# Side-chain swaps in a minibinder against bacterial peptide deformylase

Target, bacterial peptide deformylase: MAVRAIVVYPHPVLTTPTREVETVDDDLRALVDDMIETMRAERGVGLAANQVGQSVRLMVVDVSAGEDPEALTVLVNPRVVETSGRQNGEEGCLSFPGIFENITRPQRVVVEATRLDGQSVRVEGEDFFARALLHEIDHLDGIVFLQRMSPLKRRLVQRQIRRLEQAGQWPESVMPDATASTEG

Starting binder: GDDDDLDEEIEERLVRILEEFLRTGREEILNKVVNRLRKYNPNPQYEYAAKYLAKKAGKDPRKAAKRMARVLIRFFGPILSRKQLLAVLRQ

Folding the sequences together gives this model.
């Protein structure tokens, strides 16, 4: 069980659709454990596998921020089967540190997926849970929340990121583990 | 150490405020804390998570208040000094 580095925009793994999982095996379960630990360490409420460099259709969501074990949701091969309503609210993303923007989402979503025990599940979310589910499913489809912004806001945010990067204030790959040493 | 003891004091104060919110249903109690915290960090996840936990309070508002307090301290403890956190909790 280990904290994994978060991949930040504009790395291409974030804009490439993930591969579906063929089999729920012990390697996938180990990745889930790492993703949960990473989400907790980064103080996030959701994480998609491609955000840790693993291009597989796997996500975790915990809208309780770790305070309610029943809120932890682990979904394999999720797909949206129904949406209704609208909500507007701020979103942030671990792959866009320091960027917060209003994003319009459906108020309600129904997701079909596979659980880690291999059984099918149907998850219904409303309000914040719906927002979190849709945000992470977007990641798995290769869609970053920048693409959900208006064209003007998207361009302004992209310019902001370029300025931060040029000033050395946009993160490079950060590996918060013991293997940060270089090879020579 | 001293920081651990001070964190417990801050947490208990926040628990009492949040428990009052949960027992009375007075949204302005929670909103006052959240609005003060927003001045330091615009991240909405702490507000969303706290509101989720409030809805799940059920028959144990003190337990829910403790969970909400831990969320808020986790999000702001690394960022805010003890003095700033105490200011957030004042009337």
């Amino acid at each position: 069980m280990a904290v994994r580095a978060i991949v930040v925009y504009p790395h291409p793994v974030l804009t490439t659709p993930t591969r579906e999982v063929e089999t729920v095996d012990d390697d996938l379960r180990a990745l889930v454990d790492d993703m949960i630990e990473t989400m907790r360490a980064e103080r996030g409420v959701g994480l998609a596998a491609n955000q840790v460099g693993q291009s597989v259709r796997l996500m975790v969501v915990d809208v309780s921020a770790g305070e309610d074990p029943e809120a932890l949701t682990v979904l394999v091969n999720p797909r949206v089967v129904e949406t209704s309503g609208r909500q507007n609210g701020e979103e942030g993303c671990l792959s866009f540190p320091g960027i917060f923007e209003n994003i319009t989402r459906p108020q309600r979503v129904v997701v079909e997926a596979t659980r880690l025990d291999g059984q099918s599940v149907r998850v219904e979310g409303e309000d914040f849970f719906a927002r979190a589910l849709l945000h992470e499913i977007d990641h798995l489809d290769g869609i970053v929340f920048l693409q959900r912004m208006s064209p003007l806001k998207r361009r302004l945010v992209q310019r902001q990121i370029r300025r931060l990067e040029q000033a050395g204030q946009w993160p490079e790959s950060v590996m918060p583990d013991a293997t940060a040493s270089t090879e020579g | 150490g001293d920081d651990d003891d001070l964190d417990e004091e801050i947490e208990e104060r926040l628990v009492r405020i949040l428990e009052e919110f949960l027992r009375t249903g007075r949204e302005e109690i929670l909103n006052k804390v959240v609005n003060r915290l927003r001045k330091y960090n615009p991240n909405p996840q702490y507000e969303y998570a706290a509101k989720y936990l409030a809805k799940k309070a059920g028959k144990d508002p003190r337990k829910a208040a403790k969970r909400m307090a831990r969320v808020l301290i986790r999000f702001f403890g690394p960022i805010l000094s003890r003095k700033q956190l105490l200011a957030v909790l004042r009337q």

All structures and binding effects described here were predicted by computation, not measured.

## 1. Candidate P44N, Q45L

In binder helix 3, Pro44 lay against target Glu90 and Phe100, and Gln45 against target Val45. All told, the P44N/Q45L variant was predicted to bind more weakly, and the starting design was retained. Leu45 added contacts with target Gly44 and Phe128, but Asn44 only grazed Glu90. Lost proline packing may have contributed, as may the loss of two links, from binder Tyr48 and Lys55 to target Glu90 and Asp127.

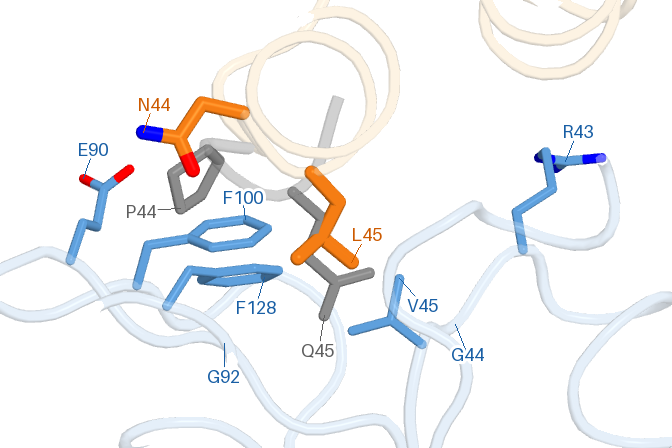
P44N and Q45L near target Val45, Glu90 and Phe100, with old side chains gray, new ones orange and target residues blue. Here and below, any dashes link polar atoms that lie close in one sampled model; the text follows the consensus of the predictions, so the two can differ.

## 2. Candidate Q45R, Y48H, A49I

Binder Gln45 touched target Val45, Tyr48 met target Phe128 and hydrogen-bonded to the Glu90 backbone, and Ala49 skimmed the surface. When Q45R/Y48H/A49I was modeled, the complex was destabilized. Arg45 bonded to the target Arg43 backbone, and Ile49 pressed against target Val45 and Val63 to Ala65. The shorter His48 lost the Glu90 bond, possibly outweighing these gains.

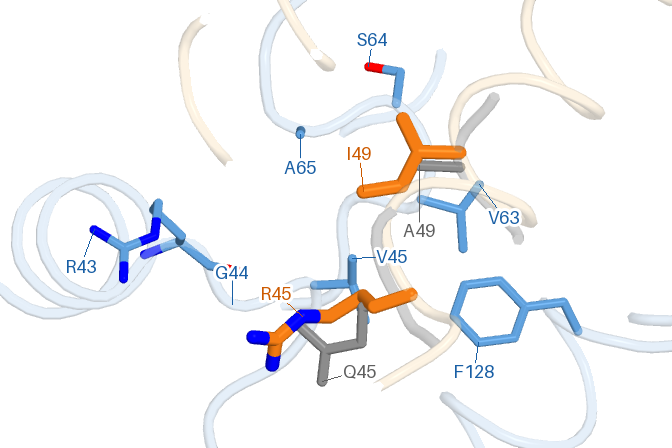
Q45R and A49I near target Arg43, Val45 and Val63.

## 3. Candidate R70Y, R74E

In binder helix 4, Arg70 and Arg74 both formed salt bridges with target Glu67. Next to the best design so far, the R70Y/R74E variant was predicted to bind far worse. Tyr70 still touched Glu67 and Glu74 paired with target Arg43, but both original bridges and a bond to the target Ala65 backbone vanished. Acidic Glu67 probably favored positive partners.

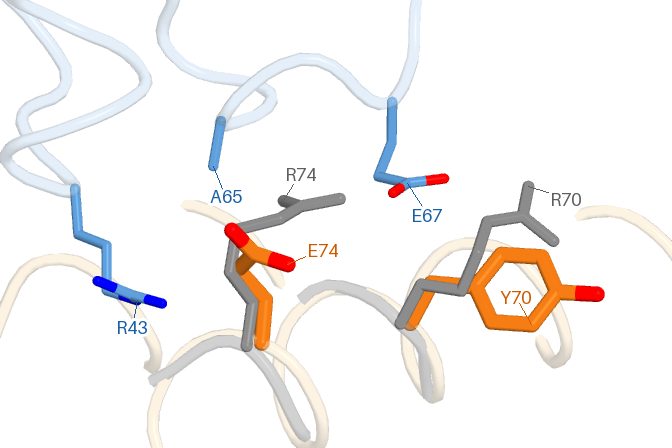
R70Y and R74E near target Arg43, Ala65 and Glu67.

## 4. Candidate Q45N, R74K

Binder Gln45 touched target Val45, while Arg74 bonded to target Arg43, Ala65 and Glu67. Overall, the Q45N/R74K variant was predicted to bind more strongly and became the best design so far. Both shorter side chains preserved the chemistry and partners of the originals, so the contacts did not explain the gain.

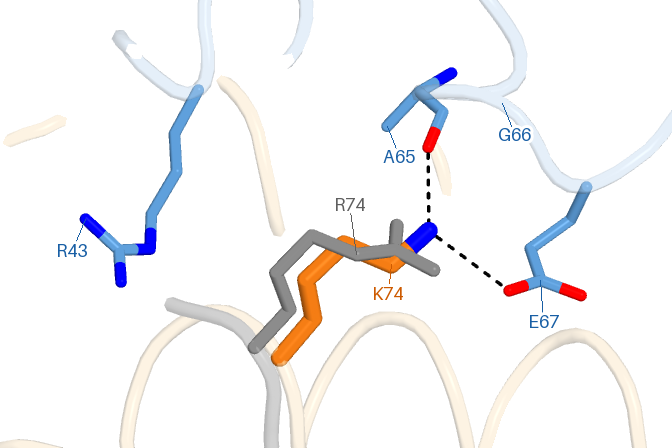
R74K near target Arg43, Ala65 and Glu67.

## 5. Candidate R67H, V71S

Binder Arg67 hydrogen-bonded to the target Glu67 backbone and touched target Asp68, while binder Val71 rested on Glu67. When R67H/V71S was modeled, the complex was greatly destabilized. No reliable binding arrangement emerged, perhaps because histidine lacked arginine's reach and serine offered less nonpolar surface.

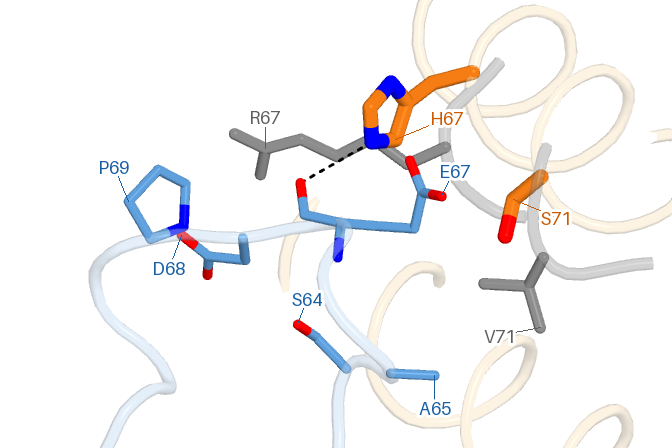
R67H and V71S near target Glu67 and Asp68.

## 6. Candidate P44D, N45W, Y48H

Binder Pro44 contacted target Glu90 and Phe100, Asn45 target Val45, and Tyr48 target Glu90 and Phe128. Against the best design so far, the P44D/N45W/Y48H variant was predicted to bind worse. Trp45 spread onto target Gly44, Gly92 and Phe128, but Asp44 brought negative charge close to Glu90, and His48 lacked tyrosine's hydrogen bond. Repulsion and lost polar links, including the salt bridge of binder Lys55, likely outweighed the added packing.

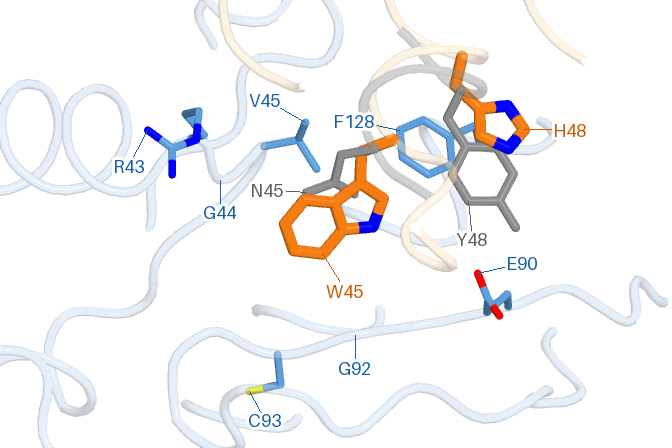
N45W and Y48H near target Val45, Glu90 and Phe128.

## 7. Candidate A49Y, K74Q, F75D

Binder Ala49 sat against target Ser64, Lys74 bonded to target Arg43, Ala65 and Glu67, and Phe75 leaned on that arginine. Taken together, A49Y/K74Q/F75D made predicted binding much weaker. The binder could not be placed with confidence. Crowding at position 49 and a lost positive charge at 74 were both plausible causes.

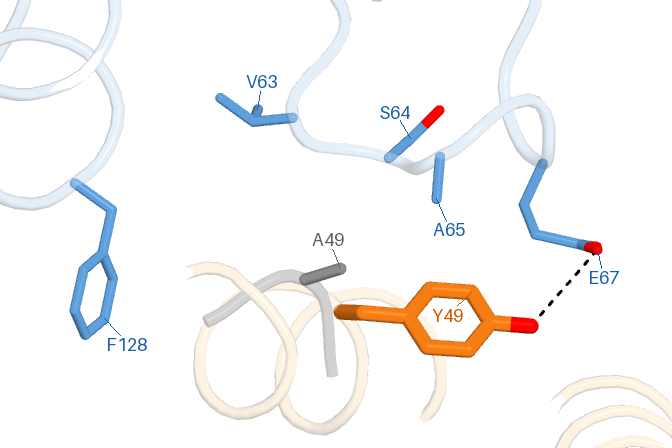
A49Y near target Val63, Ser64 and Ala65.

## 8. Candidate A49R, R67K

Binder Ala49 touched target Ser64, and Arg67 held target Glu67 and Asp68. Modeling A49R/R67K sharply destabilized the complex. Its geometry was uncertain, but arginine may have been too large for position 49, and lysine may not have reproduced the hydrogen bonding of Arg67.

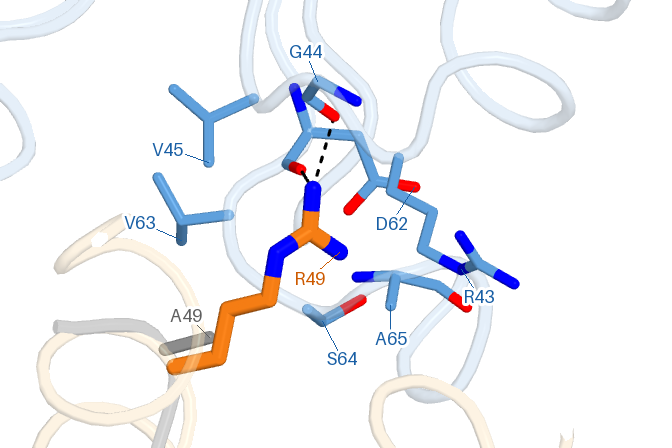
A49R near target Val45, Val63 and Ser64.

## 9. Candidate N43Y, A49W

Asn43, in a binder loop, lay on target Phe100, and Ala49 on target Ser64. Compared with the best design so far, the N43Y/A49W variant was expected to bind far worse. Again no dependable complex emerged, consistent with limited room at position 49, although N43Y could also have contributed.

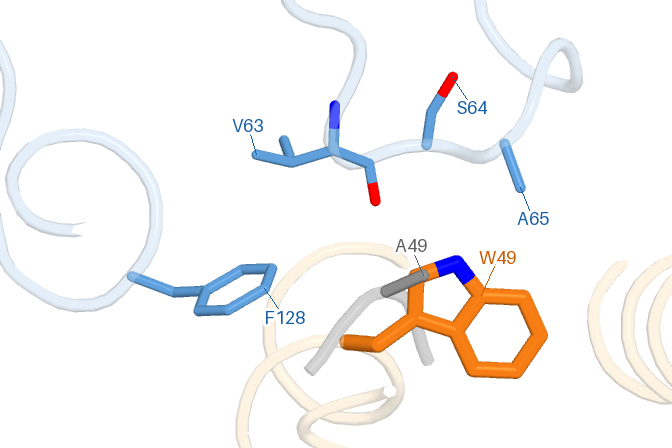
A49W near target Val63, Ser64 and Phe128.

## 10. Candidate N43D, A49S, G77L

Binder Asn43 and Ala49 touched target Phe100 and Ser64, respectively, while Gly77 had no lasting target contact. All told, the N43D/A49S/G77L variant was predicted to bind more strongly, and all three swaps were carried forward. Asp43 stayed on Phe100, Leu77 found no steady partner, and Ser49 added a hydrogen bond to the target Val63 backbone. A small hydroxyl group may have suited this confined spot, offsetting hydrogen bonds lost by binder Tyr52 and Lys74, but it was not tested alone.

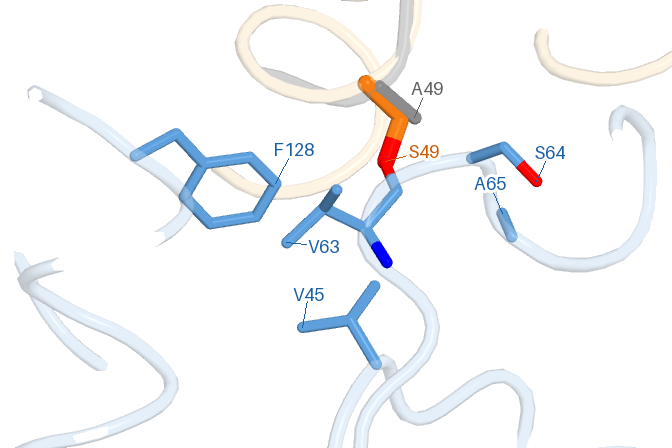
A49S near target Val63, Ser64 and Ala65.

## 11. Candidate Y48V, V71H, K74Q

Binder Tyr48 engaged target Glu90 and Phe128, while Val71 and Lys74 both met target Ala65 and Glu67. When Y48V/V71H/K74Q was modeled, the complex was severely destabilized. Contacts could not be assigned reliably. Removing both the tyrosine hydroxyl and the lysine charge probably loosened the hold of both helices.

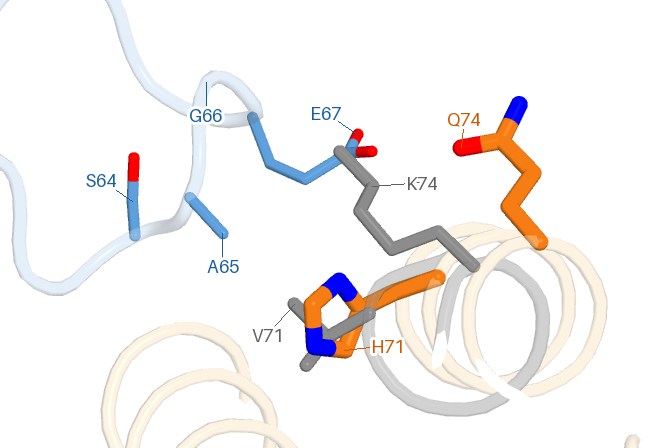
V71H and K74Q near target Ala65 and Glu67.

## 12. Candidate N45F, Y48S

Binder Asn45 touched target Val45 and Phe128, and Tyr48 bonded to the target Glu90 backbone. Next to the best design so far, the N45F/Y48S variant had worse predicted binding. Phe45 additionally reached target Gly92, while Ser48 touched Phe128 without bonding to Glu90. Serine's hydroxyl was presumably on too short a side chain.

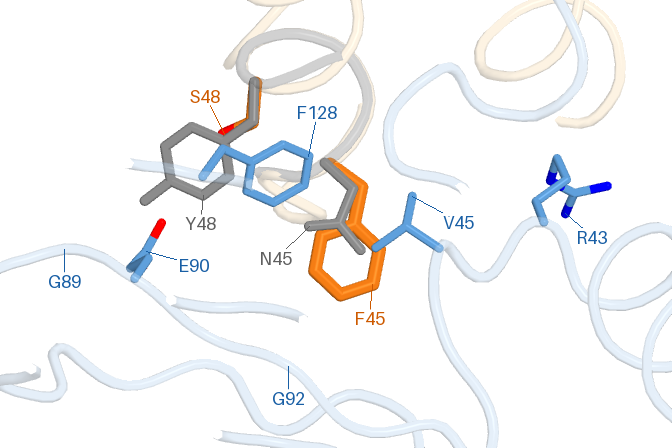
N45F and Y48S near target Glu90, Gly92 and Phe128.

## 13. Candidate Y48N, S49D, F75L

Binder Tyr48 and Ser49 bonded to the target backbone at Glu90 and Val63, and Phe75 rested on target Arg43. Overall, the Y48N/S49D/F75L variant was predicted to bind much more weakly. No trustworthy placement was found. Both bonds may have failed, since asparagine is short and charged aspartate cannot donate a hydrogen bond as serine can.

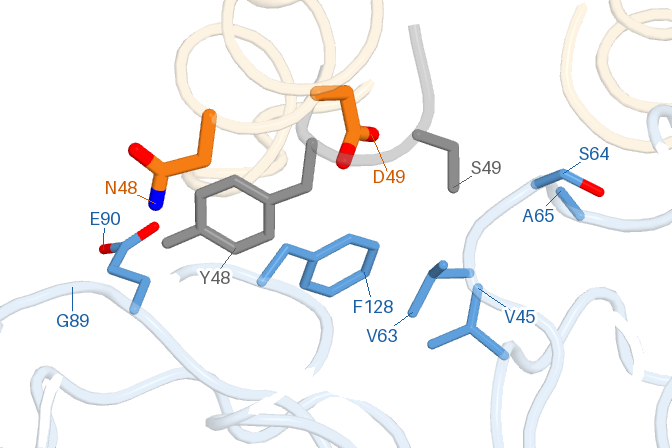
Y48N and S49D laid onto the earlier design's pose, near target Val63 and Glu90.

## 14. Candidate P44N, S49V

Binder Pro44 lay against target Glu90 and Phe100, and Ser49 bonded to target Val63. With P44N/S49V modeled, the complex was greatly destabilized. Asn44 hydrogen-bonded to Glu90 but left Phe100, while Val49 touched target Ser64 and Ala65 without bonding to Val63. The new contacts apparently could not replace the proline packing and serine hydroxyl.

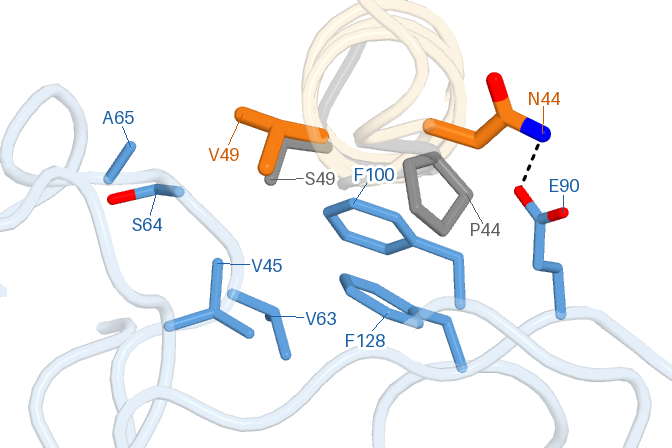
P44N and S49V near target Val63, Glu90 and Phe100.

## 15. Candidate Y52H, R67N

Binder Tyr52 covered target Val63, Ser64 and Ala71, and Arg67 held target Glu67 and Asp68. Relative to the best design so far, the Y52H/R67N variant was predicted to bind far worse. His52 kept only Val63, and Asn67 touched Glu67 without the backbone hydrogen bond. Both replacements were probably too short to span this surface.

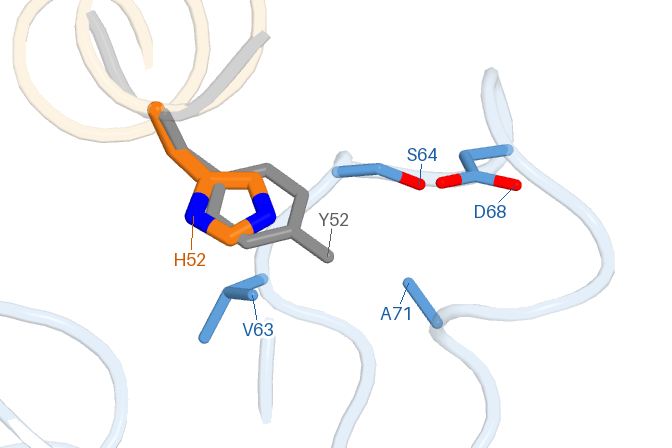
Y52H near target Val63, Ser64 and Ala71.

## 16. Candidate P42G, N45A, Y48F

Binder Pro42 touched target Phe100, Asn45 target Val45 and Phe128, and Tyr48 target Glu90 and Phe128. All told, the P42G/N45A/Y48F variant showed much weaker computed binding. Gly42 only brushed the target, Ala45 lost Phe128, and Phe48 kept its ring contact but not the Glu90 bond. Thinner packing and the missing hydroxyl may both have mattered.

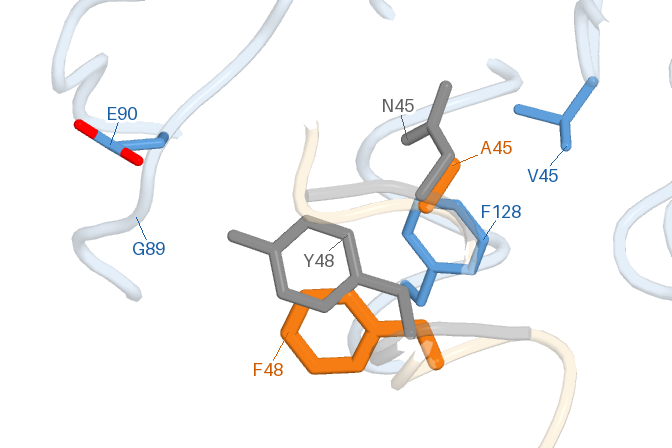
N45A and Y48F near target Val45, Glu90 and Phe128.

## 17. Candidate E9A, F76N

Neither Glu9 in binder helix 1 nor Phe76 in helix 4 contacted the target consistently. When E9A/F76N was modeled, the complex was stabilized, and both swaps were kept. The new residues also lacked steady contacts, although binder Pro44 now reached target Glu91, and Phe75 target Ala65. An indirect shift in fit was possible, but the cause remained unclear.

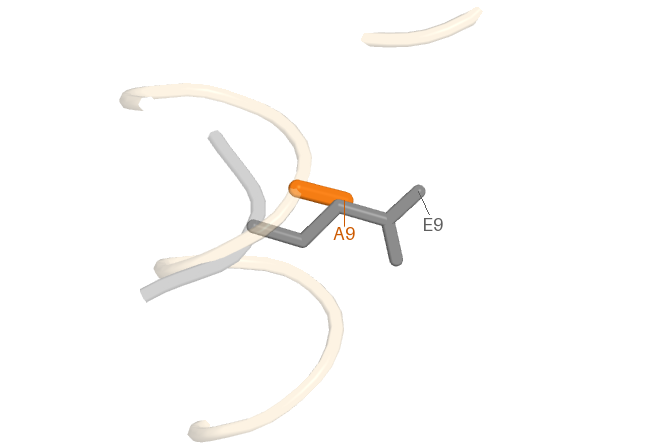
E9A, with no target residue close enough to be drawn.

## Final design and what the predictions favored

Candidate 17 was the best overall: GDDDDLDEAIEERLVRILEEFLRTGREEILNKVVNRLRKYNPDPNYEYSAKYLAKKAGKDPRKAAKRMARVLIKFNLPILSRKQLLAVLRQ

It carried E9A, N43D, Q45N, A49S, R74K, F76N and G77L and was predicted to bind far better than the start. Its confidently modeled interface also included a salt bridge from binder Arg38 to target Glu90.

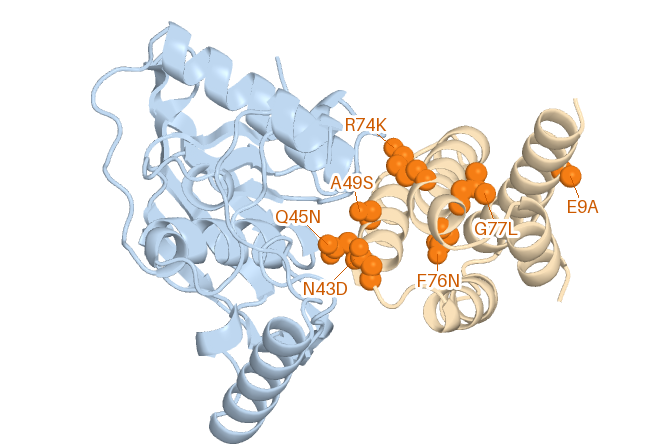
The final complex, with the target pale blue, the binder pale orange and side chains differing from the start as orange spheres.

Because swaps always came in groups, preferences at single positions remained inferences. In and near binder helix 3, the predictions favored prolines at 42 and 44 against target Phe100, a compact asparagine at 45, and tyrosine at 52 across target Val63, Ser64 and Ala71. They also favored hydroxyls able to reach the target backbone: a long tyrosine at 48 for Glu90 and a small serine at 49 for Val63. In helix 4, they favored long, positive side chains at 67, 70 and 74 around target Glu67, supported by nonpolar Val71 and Phe75.

The predictions argued against bulky or branched residues at binder position 49, acidic ones at 44 or 74, and any swap that gave up the Tyr48 hydrogen bond. Extra packing from a larger residue at 45 never made up for the losses that accompanied it.